Designing a nanobody against UPF0102 protein CAY53_06025

The starting design is a nanobody that sits against a helix and a neighbouring strand of UPF0102 protein CAY53_06025 from Desulfobulbus oralis. Every binding outcome here, like every structure, comes from computation and not from measurement.

Target: MKKPDSRAAGRAGEAAAVRYLQAKGYKILARNFYRAFAEVDIIAQDRDTLVFVEVKARSSARYGSPAEAVTAAKRLRLSKIALEYMMQAGLEQCPARFDVIAVQLDHEGHAMHLEQIENAFETAI

Starting nanobody: QVQLQESGGGLVQAGGSLRLSCAASGSIVRIQAMGWYRQAPGKEREQVAGISDNGNTYYADSVKGRFTISRDNDTVYLQMNSLKPEDTAVYYCAALARPPGWSGGVTEYWGQGTQVTVSS

In silico complex, binder last:
Amino acid sequence: MKKPDSRAAGRAGEAAAVRYLQAKGYKILARNFYRAFAEVDIIAQDRDTLVFVEVKARSSARYGSPAEAVTAAKRLRLSKIALEYMMQAGLEQCPARFDVIAVQLDHEGHAMHLEQIENAFETAI
Amino acid sequence: QVQLQESGGGLVQAGGSLRLSCAASGSIVRIQAMGWYRQAPGKEREQVAGISDNGNTYYADSVKGRFTISRDNDTVYLQMNSLKPEDTAVYYCAALARPPGWSGGVTEYWGQGTQVTVSS
């Protein structure tokens, strides 16, 4: 079997995360929000809170360690792009958090295991 | 394992109605959400409607006001009214459930799909 395409696995993982968030009642506001060489995979709303989501998709049996994989530099970039989104949307005063969704995919791109880690890292904002 | 079985697809004239159903069976502890997805040839699969275990619902903008999702225990239904040719697709039932014995997380289960064809 050919090694999975990392872009295809990333898209499948993001799609699984969107399905999960929608099933939980979140409103999906944006996907793949890109600014200044930084990207937020999913921007969603959980009641009154904006949720900026990093999706970590794997086709292996191992769960990721989401909080340990995000460097201080990446956290700063994500905080800046989150603030840019909030300013554009007029939501500067809205509560916000950063979550990680870890997804283990099967070969069909379905979630064998999916887990949301709320407030996975702190930000400067 | 959880198995999902769809029924109710078929051929219908534009403006007509169909009702899809999906029954979940197998080693089910609790189904946290169920929903309907569709995939037309050459397109990516998209969510049509969903319903959570607390009764909250979701609808794609393209189907709001025409489709209604409902749930009775481990069976989910999709009432499709005012059907259009662009609704033609394979419709898939999906469920999010935690397998027995797991401490966290969910598994995503899918049905085999049922064809809906809307002719003009």

Numbering is sequential along each chain, with no antibody scheme. The nanobody's Ala33, Tyr37, Gln47, Tyr58 and Leu96 meet the target helix at Arg19, Tyr20, Gln22 and Ala23. Its CDR3 loop runs beside target residues 111 to 114, where Val106 and Glu108 pair backbone to backbone, and Glu108 also forms a salt bridge with target Arg19.

1. Is S52D with G105H predicted to give the target a stronger partner than the starting design? No, a far weaker one. Ser52 in CDR2 only grazes target Ala23, and Gly105 in CDR3 lies lightly against target His113, Leu114 and Glu115. The variant has no reliable pose, and either mutation could be responsible.

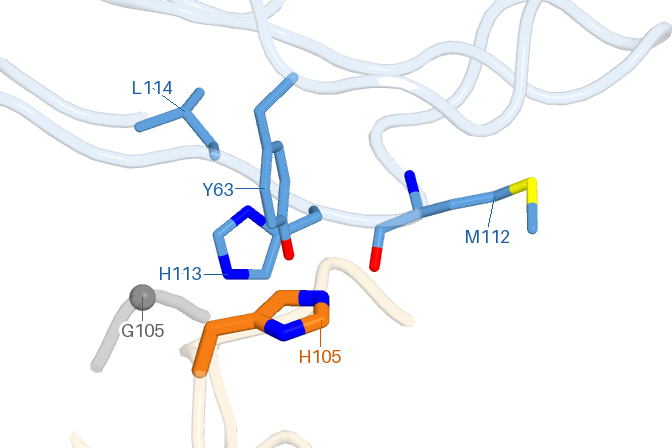
G105H, laid onto the earlier pose near target Tyr63, Met112, His113 and Leu114, with the old side chain gray, the new one orange and target residues blue. Only one of the repeated predictions is pictured each time, with dashes for its possible hydrogen bonds; the description keeps to bonds found in a majority of the models.

2. Is the G105A variant predicted to bind less well than the running best? Yes, far less well. A single methyl group, added beside the target strand, leaves the model unable to place the nanobody confidently. There may be no room for it, or the loop may need a backbone shape that only glycine adopts easily.

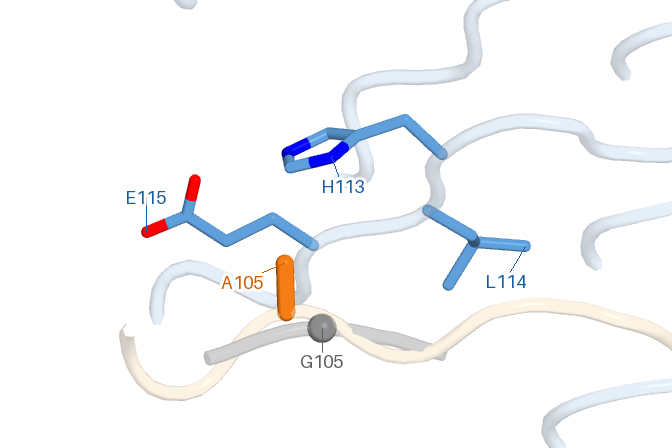
G105A beside target His113, Leu114 and Glu115.

3. For predicted binding, is G105E an upgrade or a downgrade? A large downgrade, again without a dependable pose. Glutamate could repel target Glu115, but neutral alanine fares badly too, so the loss of glycine is the simpler explanation.

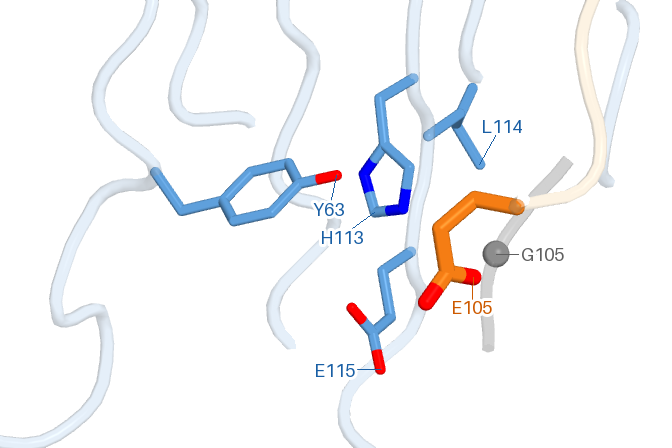
G105E, laid onto the earlier pose near target Tyr63, His113, Leu114 and Glu115.

4. Does W102Q make a stronger partner in the model? Yes, a stronger one, and it becomes the running best. Tryptophan and glutamine at this CDR3 position both rest on target His113, so the contacts do not explain the gain. A smaller, polar side chain may simply sit more comfortably there.

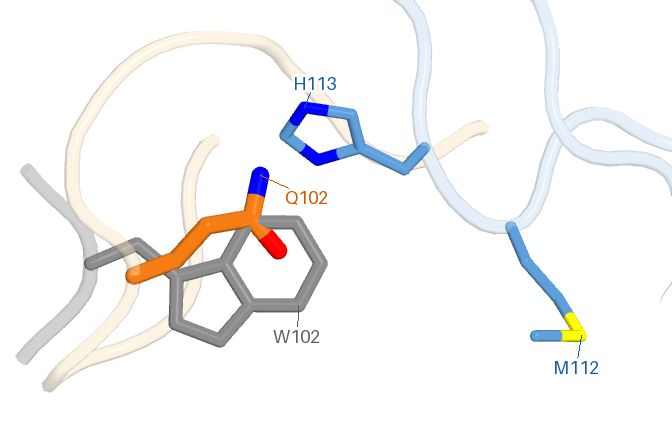
W102Q near target Met112 and His113.

5. Would we expect the N56R variant to bind less well than the running best? No, it is predicted to bind better, and we carry it forward. Asn56 in CDR2 has no lasting contact, whereas arginine reaches target Gly25, hydrogen bonding to its backbone, and forms a salt bridge with target Asp46. These links plausibly outweigh the like charge of target Arg47 nearby. The nanobody's Gln32 also gains a hydrogen bond to target Lys24, and its Val106 now packs on target Leu114.

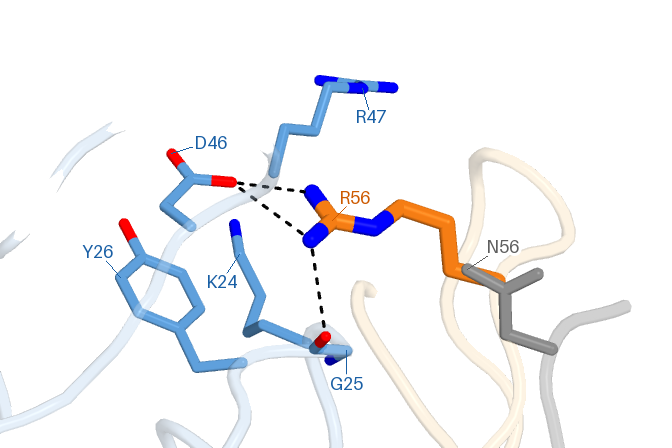
N56R among target Lys24, Gly25, Tyr26, Asp46 and Arg47.

6. Is G105T with V106M a computed upgrade or a downgrade? A large downgrade. Val106 normally nestles against target Tyr20 and Leu114, but the variant yields no trustworthy pose. Replacing Gly105 could account for this alone, so we learn little about methionine at 106.

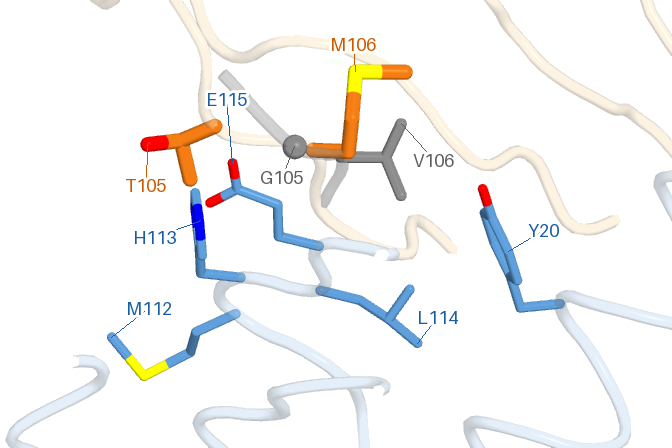
V106M and G105T, laid onto the earlier pose near target Tyr20 and Met112 through Glu115.

7. Should S52T give the target a stronger partner? No, the prediction is a weaker one. In the running best, Ser52 packs on target Lys24, while threonine loses that contact and just brushes target Ala23. Its extra methyl group may spoil a close fit at the end of the helix.

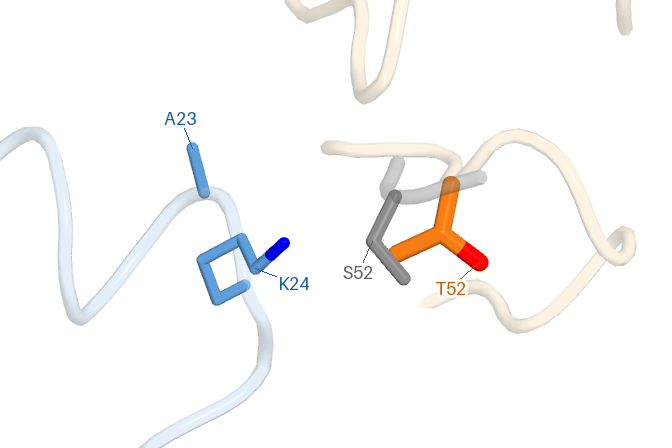
S52T near target Ala23 and Lys24.

8. Does the G105M variant bind less well in the model? Yes, far less well. Glycine's light touch on the target strand gives way to an uncertain pose. Even a flexible, unbranched side chain seems unable to stand in for it.

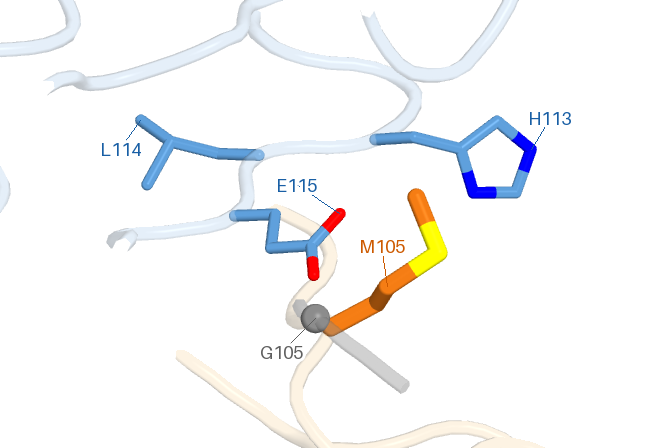
G105M beside target His113, Leu114 and Glu115.

9. Is Q102D an upgrade or a downgrade for predicted binding? A downgrade. Gln102 leans on target His113, but aspartate keeps no stable contact. It may be too short, or its charge may favor the solvent.

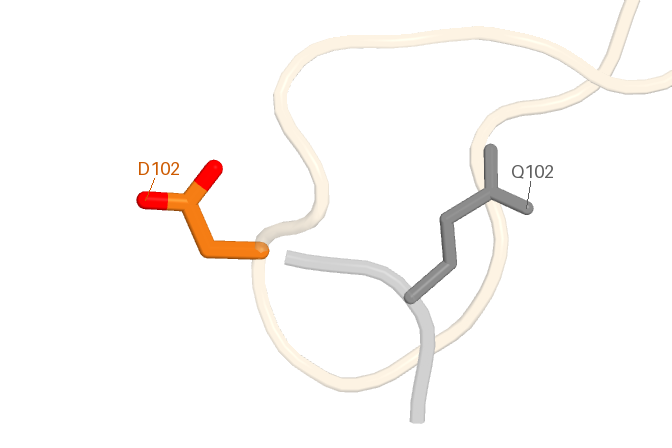
Q102D, with the old binder laid onto the new pose and no target residue close enough to draw.

10. Is L96F with R98I predicted to make a stronger partner? Yes, a stronger one, and both CDR3 mutations enter the running best. Leu96 packs only on target Tyr20, while phenylalanine spreads across target Arg19, Tyr20 and Ala23. The nanobody's Gln32 shifts its hydrogen bond from target Lys24 to Tyr20, and its Glu108 gains packing on target His110. Position 98 has no steady contact before or after. The broader ring at 96 is a plausible cause, but the pair is not separated here.

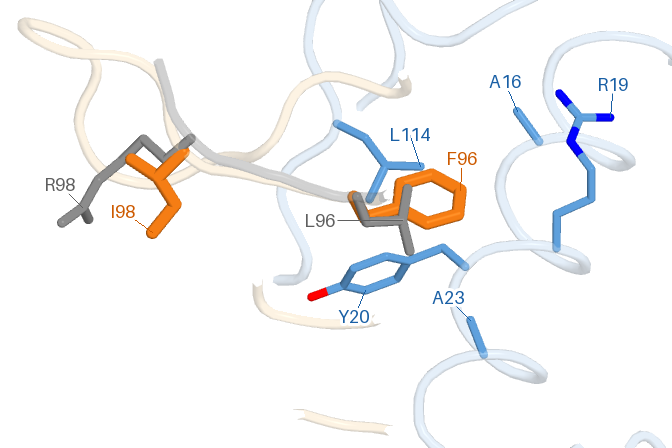
L96F and R98I, with target Ala16, Arg19, Tyr20, Ala23 and Leu114.

11. Is the G50D variant expected to bind less well than the running best? No, about as well, and the running best stands. Gly50 in CDR2 hardly reaches target Ala23, whereas aspartate packs on it, and the nanobody's Gln47 gains a hydrogen bond to target Gln22. The cost of putting a charge against alanine may cancel those gains.

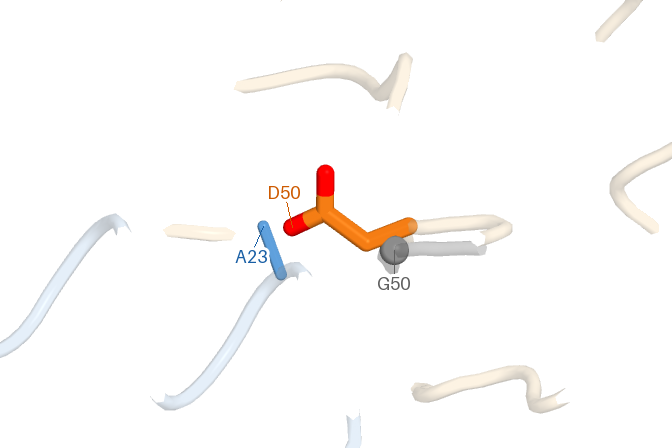
G50D beside target Ala23.

12. In the model, is F96L with Q102W an upgrade or a downgrade? A large downgrade. Leucine retreats to target Tyr20 alone, and tryptophan packs on target His113 as glutamine does. The nanobody also loses Gln32's bond to target Tyr20 and Glu108's packing on target His110. Ile98 remains, so it cannot sustain the improvement by itself, though we cannot divide the loss between the two reversions.

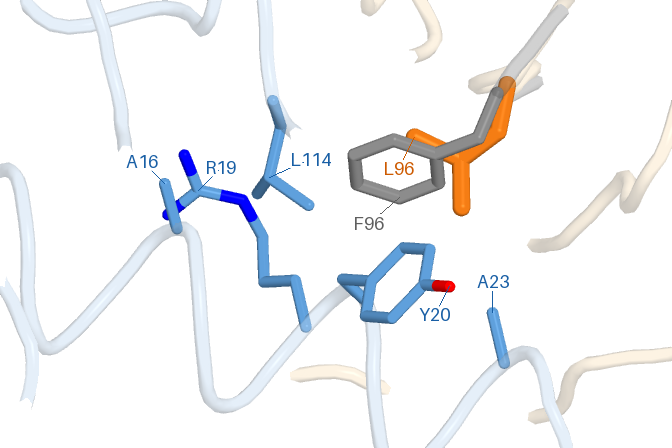
F96L near target Ala16, Arg19, Tyr20, Ala23 and Leu114.

13. Does R56D give the target a stronger predicted partner? No, a roughly equivalent one, so Arg56 stays. Aspartate gives up target Gly25 and Asp46 but forms a salt bridge with target Arg47. The nanobody's Ala33 and Tyr58 gain packing on target Lys24 and Gln22, respectively, and its Ile51 forms a backbone hydrogen bond with target Ala23. With opposite charges side by side, this target patch can apparently partner either sign.

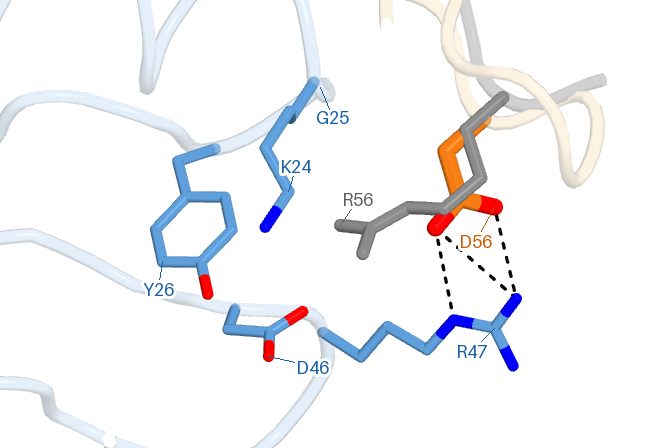
R56D among target Lys24, Gly25, Tyr26, Asp46 and Arg47.

14. Is the Q32E variant predicted to bind less well? No, about as well, and it is not kept. Glutamate at this CDR1 position preserves glutamine's hydrogen bond to target Tyr20 and adds a salt bridge with target Lys24. That bridge may only repay the cost of shedding water from the charges.

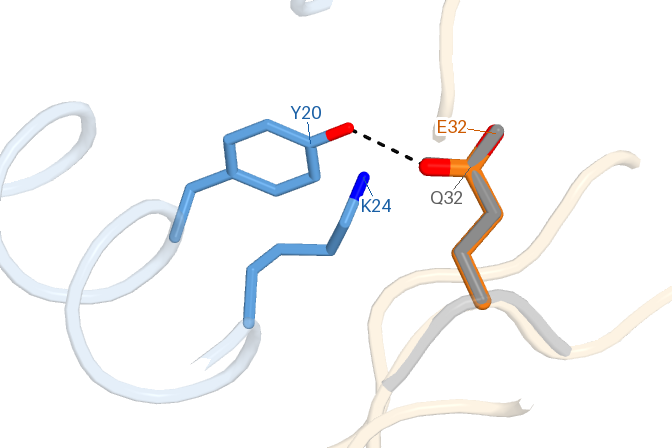
Q32E near target Tyr20 and Lys24.

15. For computed binding, is G104Y with T107W an upgrade or a downgrade? A downgrade. Gly104 skims target His113 and Glu115, while tyrosine reaches target Tyr63. Trp107 packs on target Met112 and His113 but lacks threonine's hydrogen bond to the Met112 backbone. The nanobody's Val106 gains a backbone bond to target His113, yet its Tyr37 and Gln102 lose their packing on target Arg19 and His113. The added bulk may shift the loop, though neither mutation is tested alone.

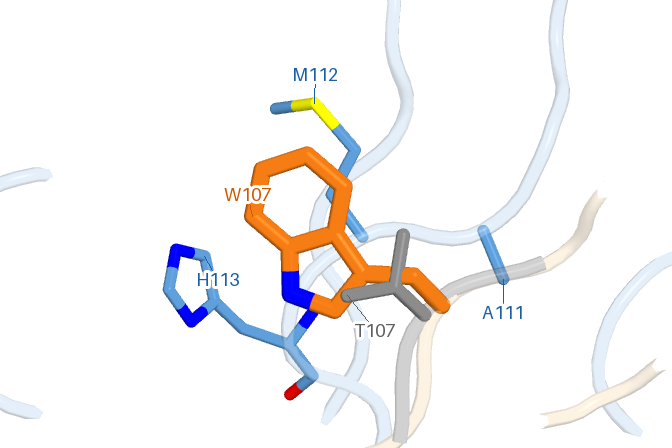
T107W beside target Ala111, Met112 and His113.

16. Would A33F with T107L make a stronger partner in the model? No, a far weaker one, with no convincing pose. Ala33 in CDR1 sits against target Ala23, where a ring may not fit, and leucine cannot make Thr107's side-chain hydrogen bond. Either could be the cause.

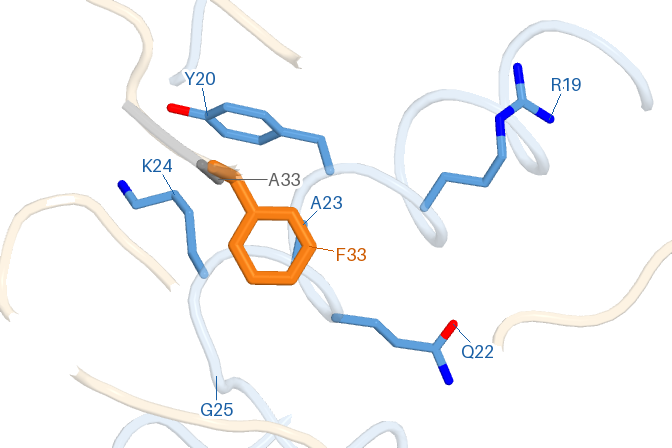
A33F, laid onto the earlier pose near target Arg19, Tyr20 and Gln22 through Gly25.

17. Is the S52F variant predicted to bind less well than the running best? Yes, less well. Phenylalanine keeps serine's packing on target Lys24 and adds target Ala23, while the nanobody's Gln32 gains packing on target Tyr20. These extra contacts do not explain the loss, but together with threonine the result suggests that this position prefers a small side chain.

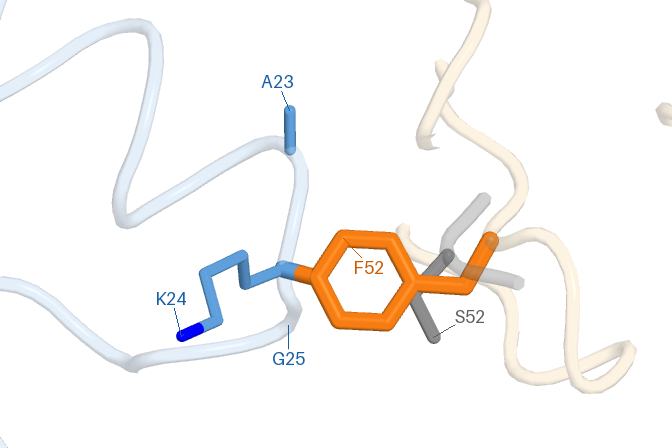
S52F near target Ala23, Lys24 and Gly25.

The best design overall is design 10, which carries N56R, L96F, R98I and W102Q. It has a confidently modelled interface and is predicted to bind far better than the start.

Final nanobody: QVQLQESGGGLVQAGGSLRLSCAASGSIVRIQAMGWYRQAPGKEREQVAGISDNGRTYYADSVKGRFTISRDNDTVYLQMNSLKPEDTAVYYCAAFAIPPGQSGGVTEYWGQGTQVTVSS

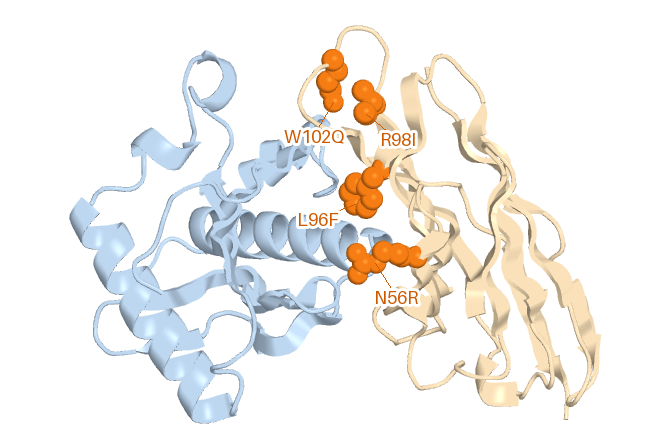
The whole final complex, with the target pale blue, the nanobody pale orange and side chains that differ from the start as orange spheres.

So what does this target want? Along its strand, the predictions favor a CDR3 that keeps Gly105, pairs backbones through Val106 and Glu108, and offers Thr107's hydroxyl to the backbone of target Met112. Glutamine at 102 does better against target His113 than tryptophan or aspartate. On the helix, they favor an aromatic ring at nanobody position 96, seen only together with Ile98, covering target Arg19, Tyr20 and Ala23, with Glu108 meeting the charge of target Arg19. Nanobody position 56 does well with either charge beside target Asp46 and Arg47, and position 32 with glutamine or glutamate bonding to target Tyr20.

The predictions weigh most heavily against replacing the nanobody's Gly105. They also discourage enlarging Ser52 and, less certainly because those mutations come in pairs, adding bulk at 33, 104 or 107. Extra contacts alone do not guarantee better predicted binding.